A phenylalanine on one of the target's loops stood out at this site, with three successive turns of the starting binder's helix resting against it. The target was a prephenate dehydratase domain-containing protein from Endozoicomonas atrinae (the sequence may be just one domain), and the binder was a 63-residue minibinder.

Target sequence: MSPYANLKVAHGVKLYGDGNNLELNFCGSPLNTFYQAEQNEAEAFVALRNDLVKGNLIDATVQACKVFQIRKVSAVVRLPITMCLLRTAEATAENIPLRKISSHPAALAQITGWKDKKNLIEIEDPAGTSEAARKLATNLLSNDTGAIGSAFLATLYPDLVIAEEQIQDSKDNTTLFGQLTVSRRESPVSDADARRELEATIEIAEHHLGGAFSCFI

Starting binder: MERIVTIYVVADDELDEEVLAERNREANRVLREAEENDEEVILHVEAAQLNGGAIITLIVEKR

Backbone model:
């Protein structure tokens, strides 16, 4: 099953009273997401773990857990991190050599093995992988440029084709996200206690939910 | 037939408050317009970065 087919989520979800009128609230950080979720009697959607970070727990979420206690986990979802090389259909048909790549700085940092020894000019786009793809698809970037992002971008921009798949440094990297109900603690807990509680919560949630998914918003 | 695609990158790093407000207005405008037009909205979510970012795409489809 595609992880994207059954997911309707966003960080900092806010629900209307009848449950069918969706509102999205991007809160910028797990701490602000927890604050906003409690204030609005909503659930928080945040990252919990990533396979490649030290200790596997997302530090920003750990810091939020020092101040807020997780009361309930309604869903967990594990999403892979994937990168593809996208080119214009014209560049592919005409065998234009690849000279440049463009994407968000974080995406470019995750393809170090693939880009090694290719002597590519890197064009950072802080607005994101989708913006780099849009610029390529609309000829704001030259045809000797490839955009780096998910395969989904070729669906959004039909003028782009996937030239290479799975070019990210790790093919097994996933991020675990959780949909949580939280409440503010009377007093913050230590980093170690927050980490221990979060680990225990994740273990219980993955065991009981078994990869089951409830889509919100 | 697809009508509107809006792409947001939600990063773990703090974004400027004005940028966040703009993204929130845009996303919710798309949701409300789709509801008014009896259209379906699918939220496509991808993991974006090692520190827990996500990319959220709203896909609006005619029923």
């Amino acid at each position: 099953m595609s992880p994207y087919a059954n997911l309707k989520v966003a960080h900092g979800v806010k629900l209307y009273g009848d449950g069918n009128n969706l509102e999205l609230n991007f809160c910028g950080s797990p701490l602000n997401t927890f604050y906003q979720a409690e204030q609005n009697e909503a659930e928080a959607f945040v990252a919990l773990r990533n396979d490649l970070v030290k200790g596997n727990l997302i530090d920003a979420t750990v810091q939020a857990c020092k101040v807020f206690q997780i009361r309930k986990v309604s869903a967990v979802v594990r999403l892979p991190i994937t990168m593809c090389l996208l080119r214009t259909a014209e560049a592919t048909a005409e065998n234009i050599p690849l000279r440049k790549i463009s994407s968000h700085p974080a995406a470019l940092a995750q393809i170090t093995g693939w880009k090694d020894k290719k002597n590519l000019i890197e064009i950072e786009d802080p607005a994101g992988t989708s913006e780099a793809a849009r610029k390529l698809a609309t000829n704001l970037l030259s045809n000797d440029t490839g955009a780096i992002g998910s395969a989904f971008l070729a669906t959004l921009y039909p003028d782009l084709v996937i030239a290479e798949e799975q070019i990210q440094d790790s093919k097994d990297n996933t991020t675990l996200f959780g949909q949580l109900t939280v409440s503010r603690r009377e007093s913050p807990v230590s980093d170690a206690d927050a980490r221990r509680e979060l680990e225990a919560t994740i273990e219980i949630a993955e065991h009981h939910l078994g990869g089951a998914f409830s889509c919100f918003i | 037939m697809e009508r509107i695609v809006t792409i947001y990158v939600v990063a773990d790093d703090e974004l400027d408050e004005e940028v966040l407000a703009e993204r929130n207005r845009e996303a919710n405008r798309v949701l409300r317009e789709a509801e008014e037009n009896d259209e379906e909205v699918i939220l496509h979510v991808e993991a974006a970065q090692l520190n827990g970012g996500a990319i959220i795409t709203l896909i609006v489809e005619k029923r």

All structures and binding changes here were computed predictions, and none was observed experimentally.

That phenylalanine, target F26, met binder L20, N24 and A27. The binder's second strand ran across target L7, V9, L79, I81 and F177, while its second and third strands both reached target F152. Each trial modified the baseline, meaning the best design so far. Residues below belong to the binder unless marked as the target's.

Trial 1 made L20→Q + E46→R, and predicted binding strength fell below the baseline's. L20 had rested against target F26, while E46 had touched target Y4 and F152 and hydrogen-bonded to target S150. The variant could not be placed reliably. A more polar neighbor for the phenylalanine and a charge reversal at the hydrogen bond were both plausible causes.

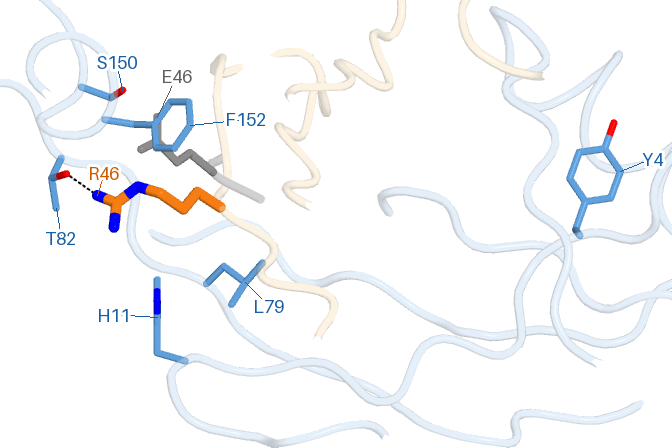
E46→R near target Y4, S150 and F152, with the old side chain gray, the new one orange and target residues blue. In every panel, a dashed line is a polar contact in that particular model; the description keeps to bonds found in a majority of the models.

In trial 2, with E2→Q, the modelled interaction suffered badly. E2 sat in a loop without any lasting target contact, yet removing its charge left no well-defined complex. The contacts did not explain this.

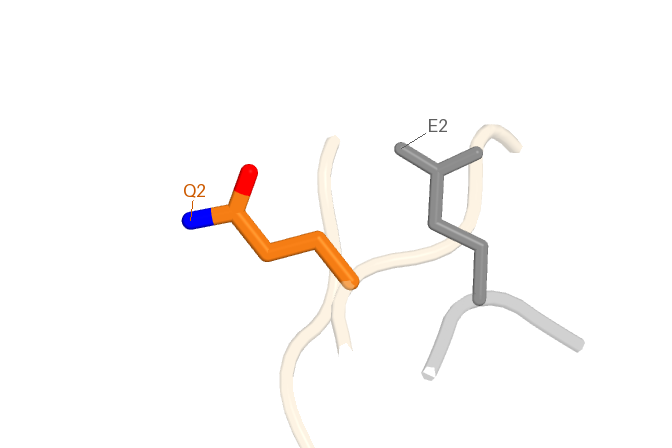
E2→Q overlaid on the earlier pose, with no target residue close enough to draw.

Trial 3, E35→P + G52→I, was predicted to bind far worse than the baseline. Helical E35 had grazed target N21, and G52 on the third strand had lain at the edge of target A47, I58, T175 and F177. No convincing binding mode emerged. Proline may have disturbed the helix, or isoleucine may have been too bulky for the glycine's place.

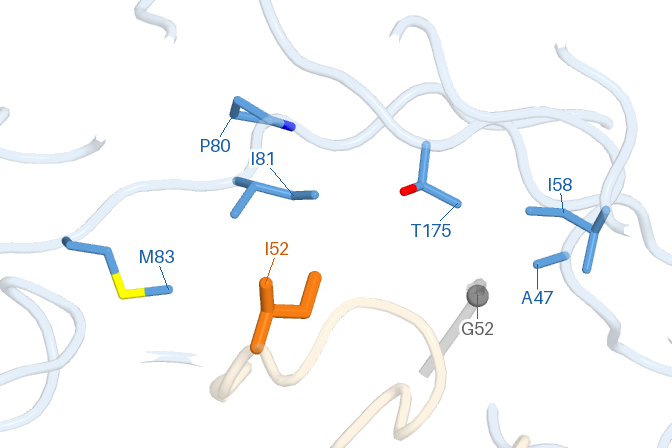
G52→I overlaid on the earlier pose, near target A47, I58 and T175.

With E14→R + N24→D in trial 4, the expected grip was about as tight as before, and the baseline stayed. Loop position 14 had no steady partner either way. D24 kept the hydrogen bond to the backbone of target F26 and added one to target N25, but no longer packed against the phenylalanine. Elsewhere, T6 reached target S130 and Y8 reached target H104, without net benefit.

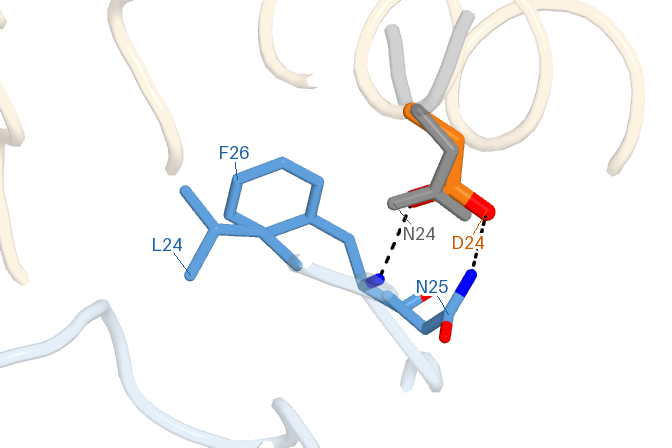
N24→D beside target L24, N25 and F26.

For trial 5, R23→G + H44→N, computed binding strength was far below the baseline's. R23 had only brushed target F26, whereas H44 had leaned on target Y4 and F152. The variant's placement was uncertain. Glycine could have loosened the helix, and asparagine lacked the ring that histidine had offered those aromatic neighbors.

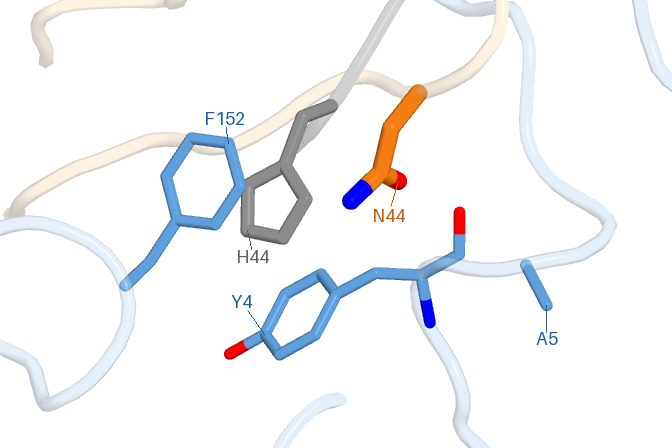
H44→N overlaid on the earlier pose, beside target Y4, A5 and F152.

Trial 6 brought T6→Q + L50→P, and the predicted interaction benefited. On the first strand, T6 had lacked a steady contact, while the longer Q6 just reached target S130 and L156. Loop residue L50 had skimmed several target residues, but P50 settled against target L52 and I81. Proline may have stiffened the loop against that hydrophobic patch, though neither replacement was tested alone. Both entered the baseline.

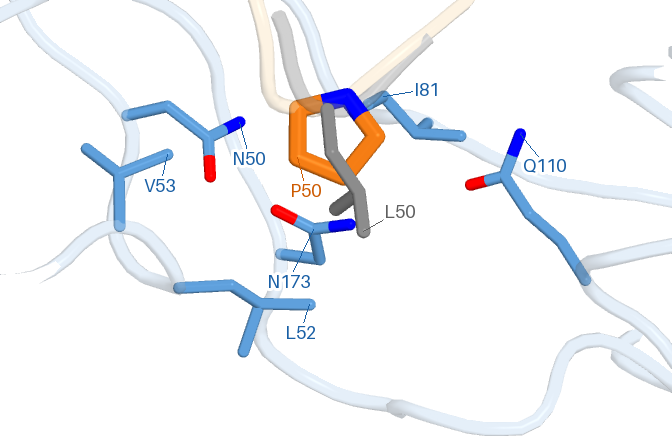
L50→P among target L52, V53, I81 and Q110.

Next to this new baseline, trial 7's A47→L + A48→V was predicted to bind worse. On the second strand, A47 had fitted against target L79 and F177, and leucine added target P80, I81 and T175. V48 kept its backbone hydrogen bond to target Q110 and picked up target A106 and A107. However, the binder shifted, gaining first-strand contacts while P50 left target L52 and A54 left target F177. The extra bulk may have displaced useful packing.

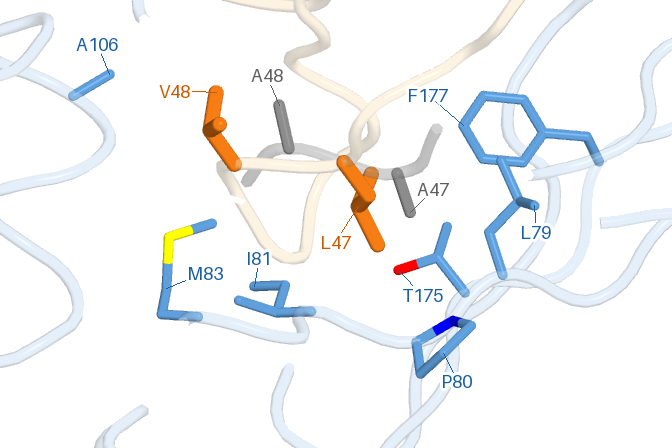
A47→L + A48→V with target L79, I81, A106 and F177.

Once A47→V + G52→Y was made in trial 8, the modelled grip was much looser than the baseline's. V47 added target I81 and T175 to alanine's contacts, while Y52, despite its large ring, made only glancing ones. The binder moved, and A48 lost its backbone hydrogen bond to target Q110, although N24 gained a hydrogen bond to target N25. Crowding at either position was a possible cause.

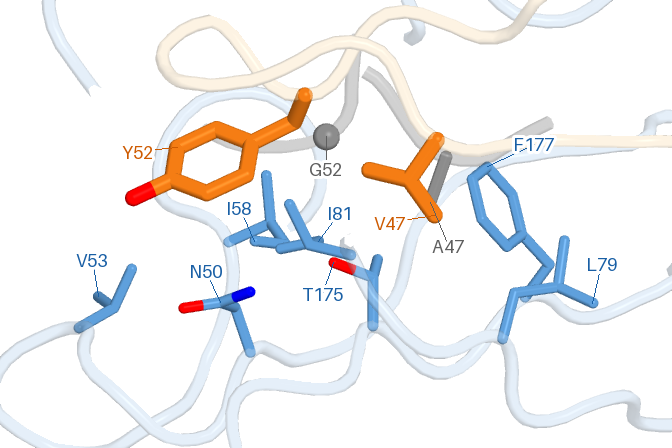
A47→V + G52→Y with target I58, L79, I81 and F177.

In trial 9, R23→M + E35→D left predicted binding strength level with the baseline, and neither was kept. Methionine lay more fully against target F26 than arginine had, as suited a flexible nonpolar chain beside a ring. Position 35 stayed peripheral, still grazing target N20 but no longer target N21.

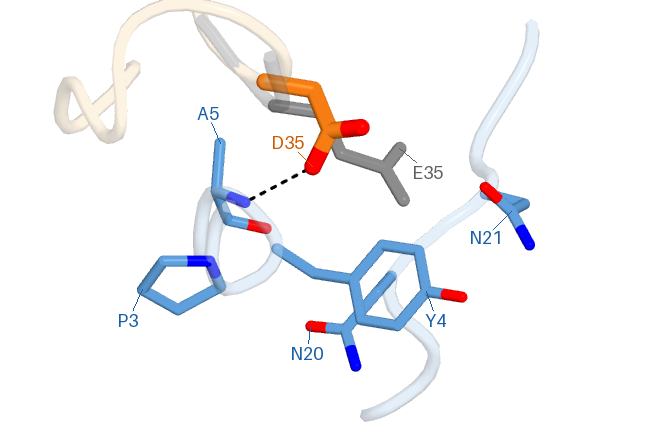
E35→D near target Y4, N20 and N21.

The computed interaction was essentially unaffected by A48→N in trial 10, so alanine stayed. Both residues hydrogen-bonded to target Q110 through their backbone, which probably explained the tolerance. A new hydrogen bond from Y8 to the backbone of target T129 brought no evident gain.

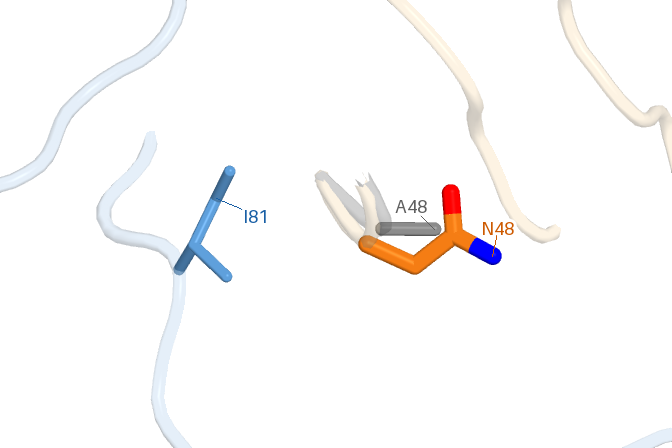
A48→N beside target I81.

Trial 11, A47→E + N51→R, was predicted to bind far worse than the baseline. A47 had faced target L79 and F177, and loop residue N51 had lightly touched target I58. No dependable pose was found. A carboxylate against that nonpolar surface would likely be costly, but the arginine could also have contributed.

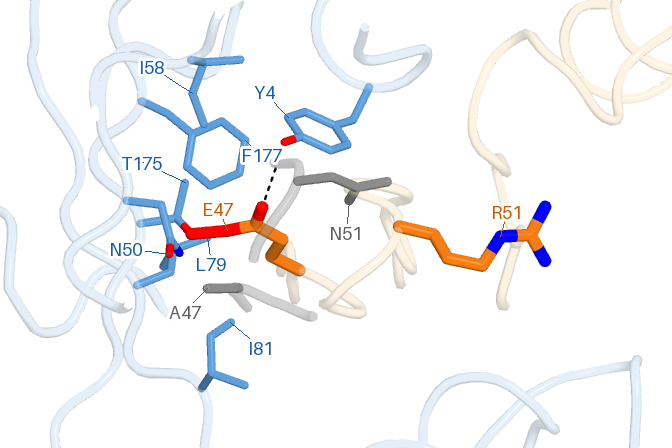
A47→E + N51→R with target I58, L79 and F177.

After L15→D + A47→L in trial 12, the binder was expected to hold far more loosely than the baseline. Loop residue L15 had rested on target G28, and A47 on target L79 and F177, but the variant had no clear docking position. Leucine 47 had now appeared in two losing pairs, and swapping a nonpolar loop contact for a charge may have added to the damage.

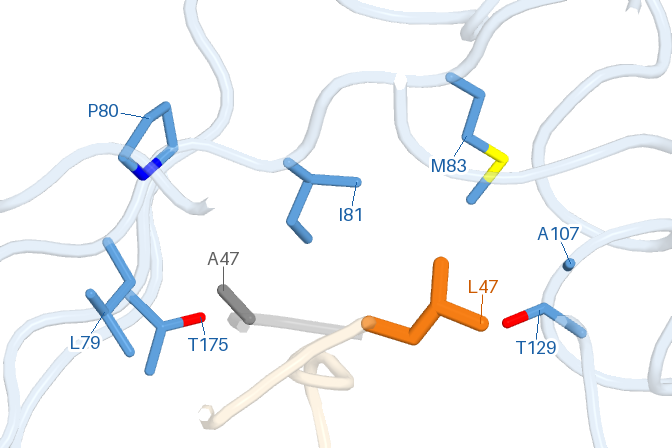
A47→L among target L79, P80, I81 and T175.

With I42→V + E46→A in trial 13, modelled binding strength dropped below the baseline's. V42 met target K8, where isoleucine had held no steady contact. A46 still touched target F152 but lost the hydrogen bond to target S150. The binder shifted, with A48 taking over target L79 and F177 from A47, and I4 leaving target L156. Together with trial 1, this suggested that E46 helped position the strand.

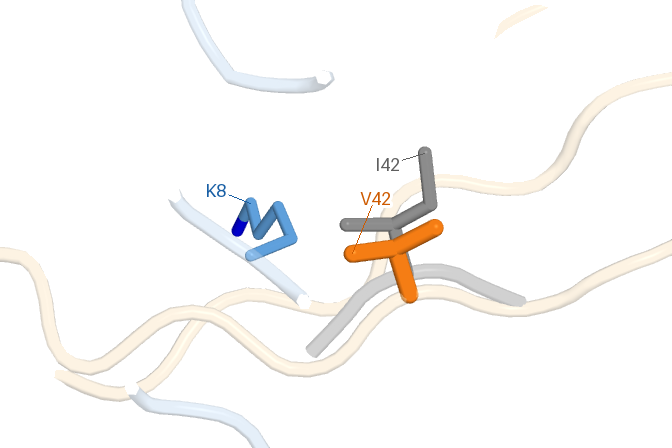
I42→V beside target K8, with the old binder overlaid on the new pose.

Trial 14 made N24→S + I55→F, and the predicted interaction improved. Serine gave up asparagine's packing but preserved the hydrogen bond to the backbone of target F26. On the third strand, I55 had scarcely reached target T129, whereas F55 lay against target H104 and T129. As the binder shifted, Q6 met target G128 and Y8 met target H104 and A106, while A48 lost its bond to target Q110. The broad ring may have filled this area better, though its effect was not separated from serine's. Both were carried forward.

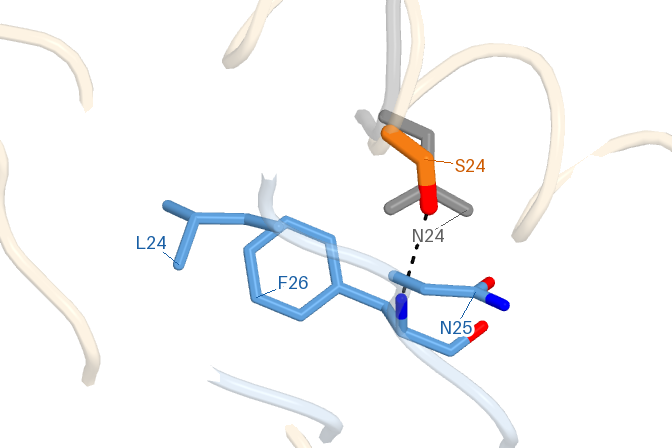
N24→S beside target L24, N25 and F26.

Compared with that baseline, trial 15's I7→F was predicted to bind better. This first-strand position touched target F26 before and after, so the gain may have come from giving that ring a larger, aromatic partner. A11 also reached target P30 and F55 reached target A107, while Q6 lost contact with target S130. As a lone replacement, F7 earned the credit and joined the baseline.

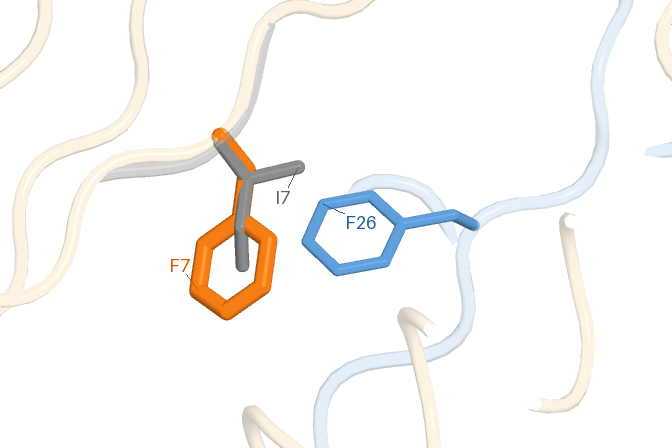
I7→F beside target F26.

With R23→K in trial 16, the expected grip was about as tight as the baseline's, and arginine stayed. Both side chains rested against target F26, consistent with their similar charge and long aliphatic stems.

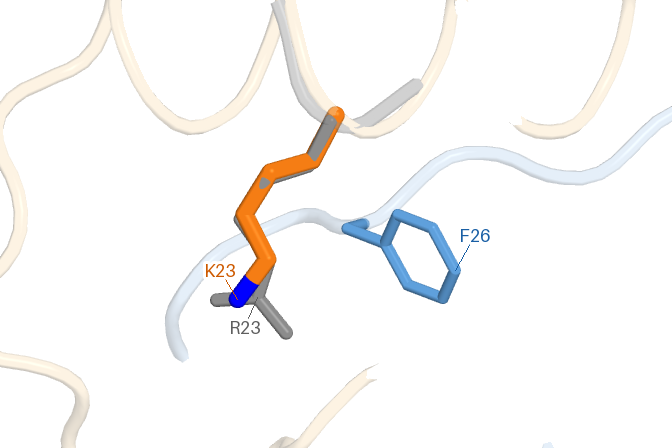
R23→K beside target F26.

The best design overall came from trial 15 and carried T6→Q + I7→F + N24→S + L50→P + I55→F. It was predicted to bind far better than the start, with a confidently modelled interface.

Final binder: MERIVQFYVVADDELDEEVLAERSREANRVLREAEENDEEVILHVEAAQPNGGAFITLIVEKR

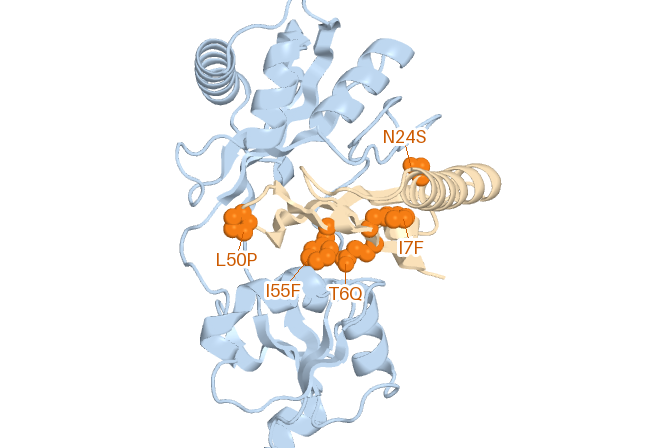
The whole final complex, with the target pale blue, the binder pale orange and side chains that differ from the start as orange spheres.

For this target, the predictions favored surrounding target F26 with an aromatic residue at binder position 7 and nonpolar support from V9, L20 and A27. Position 23 accepted long side chains (arginine, lysine or methionine), and asparagine, aspartate and serine at 24 all kept the hydrogen bond to the target's backbone. Along the second strand, they favored retaining H44 against target Y4 and F152, E46 bonded to target S150, and a small alanine at 47 against target L79 and F177. They also favored proline at 50 against target L52 and I81, an aromatic ring at 55 against target H104, A107 and T129, and glutamine at 6, which ended up hydrogen-bonded to target T129.

The predictions argued against bulk or charge at 47, large residues in place of G52, proline or glycine at the helix positions tried, and polar replacements for L15 or L20. Those warnings, like most of the preferences, came from paired replacements and remained inferences. E2→Q was harmful on its own, so the predictions also favored keeping E2, even without a contact to explain it.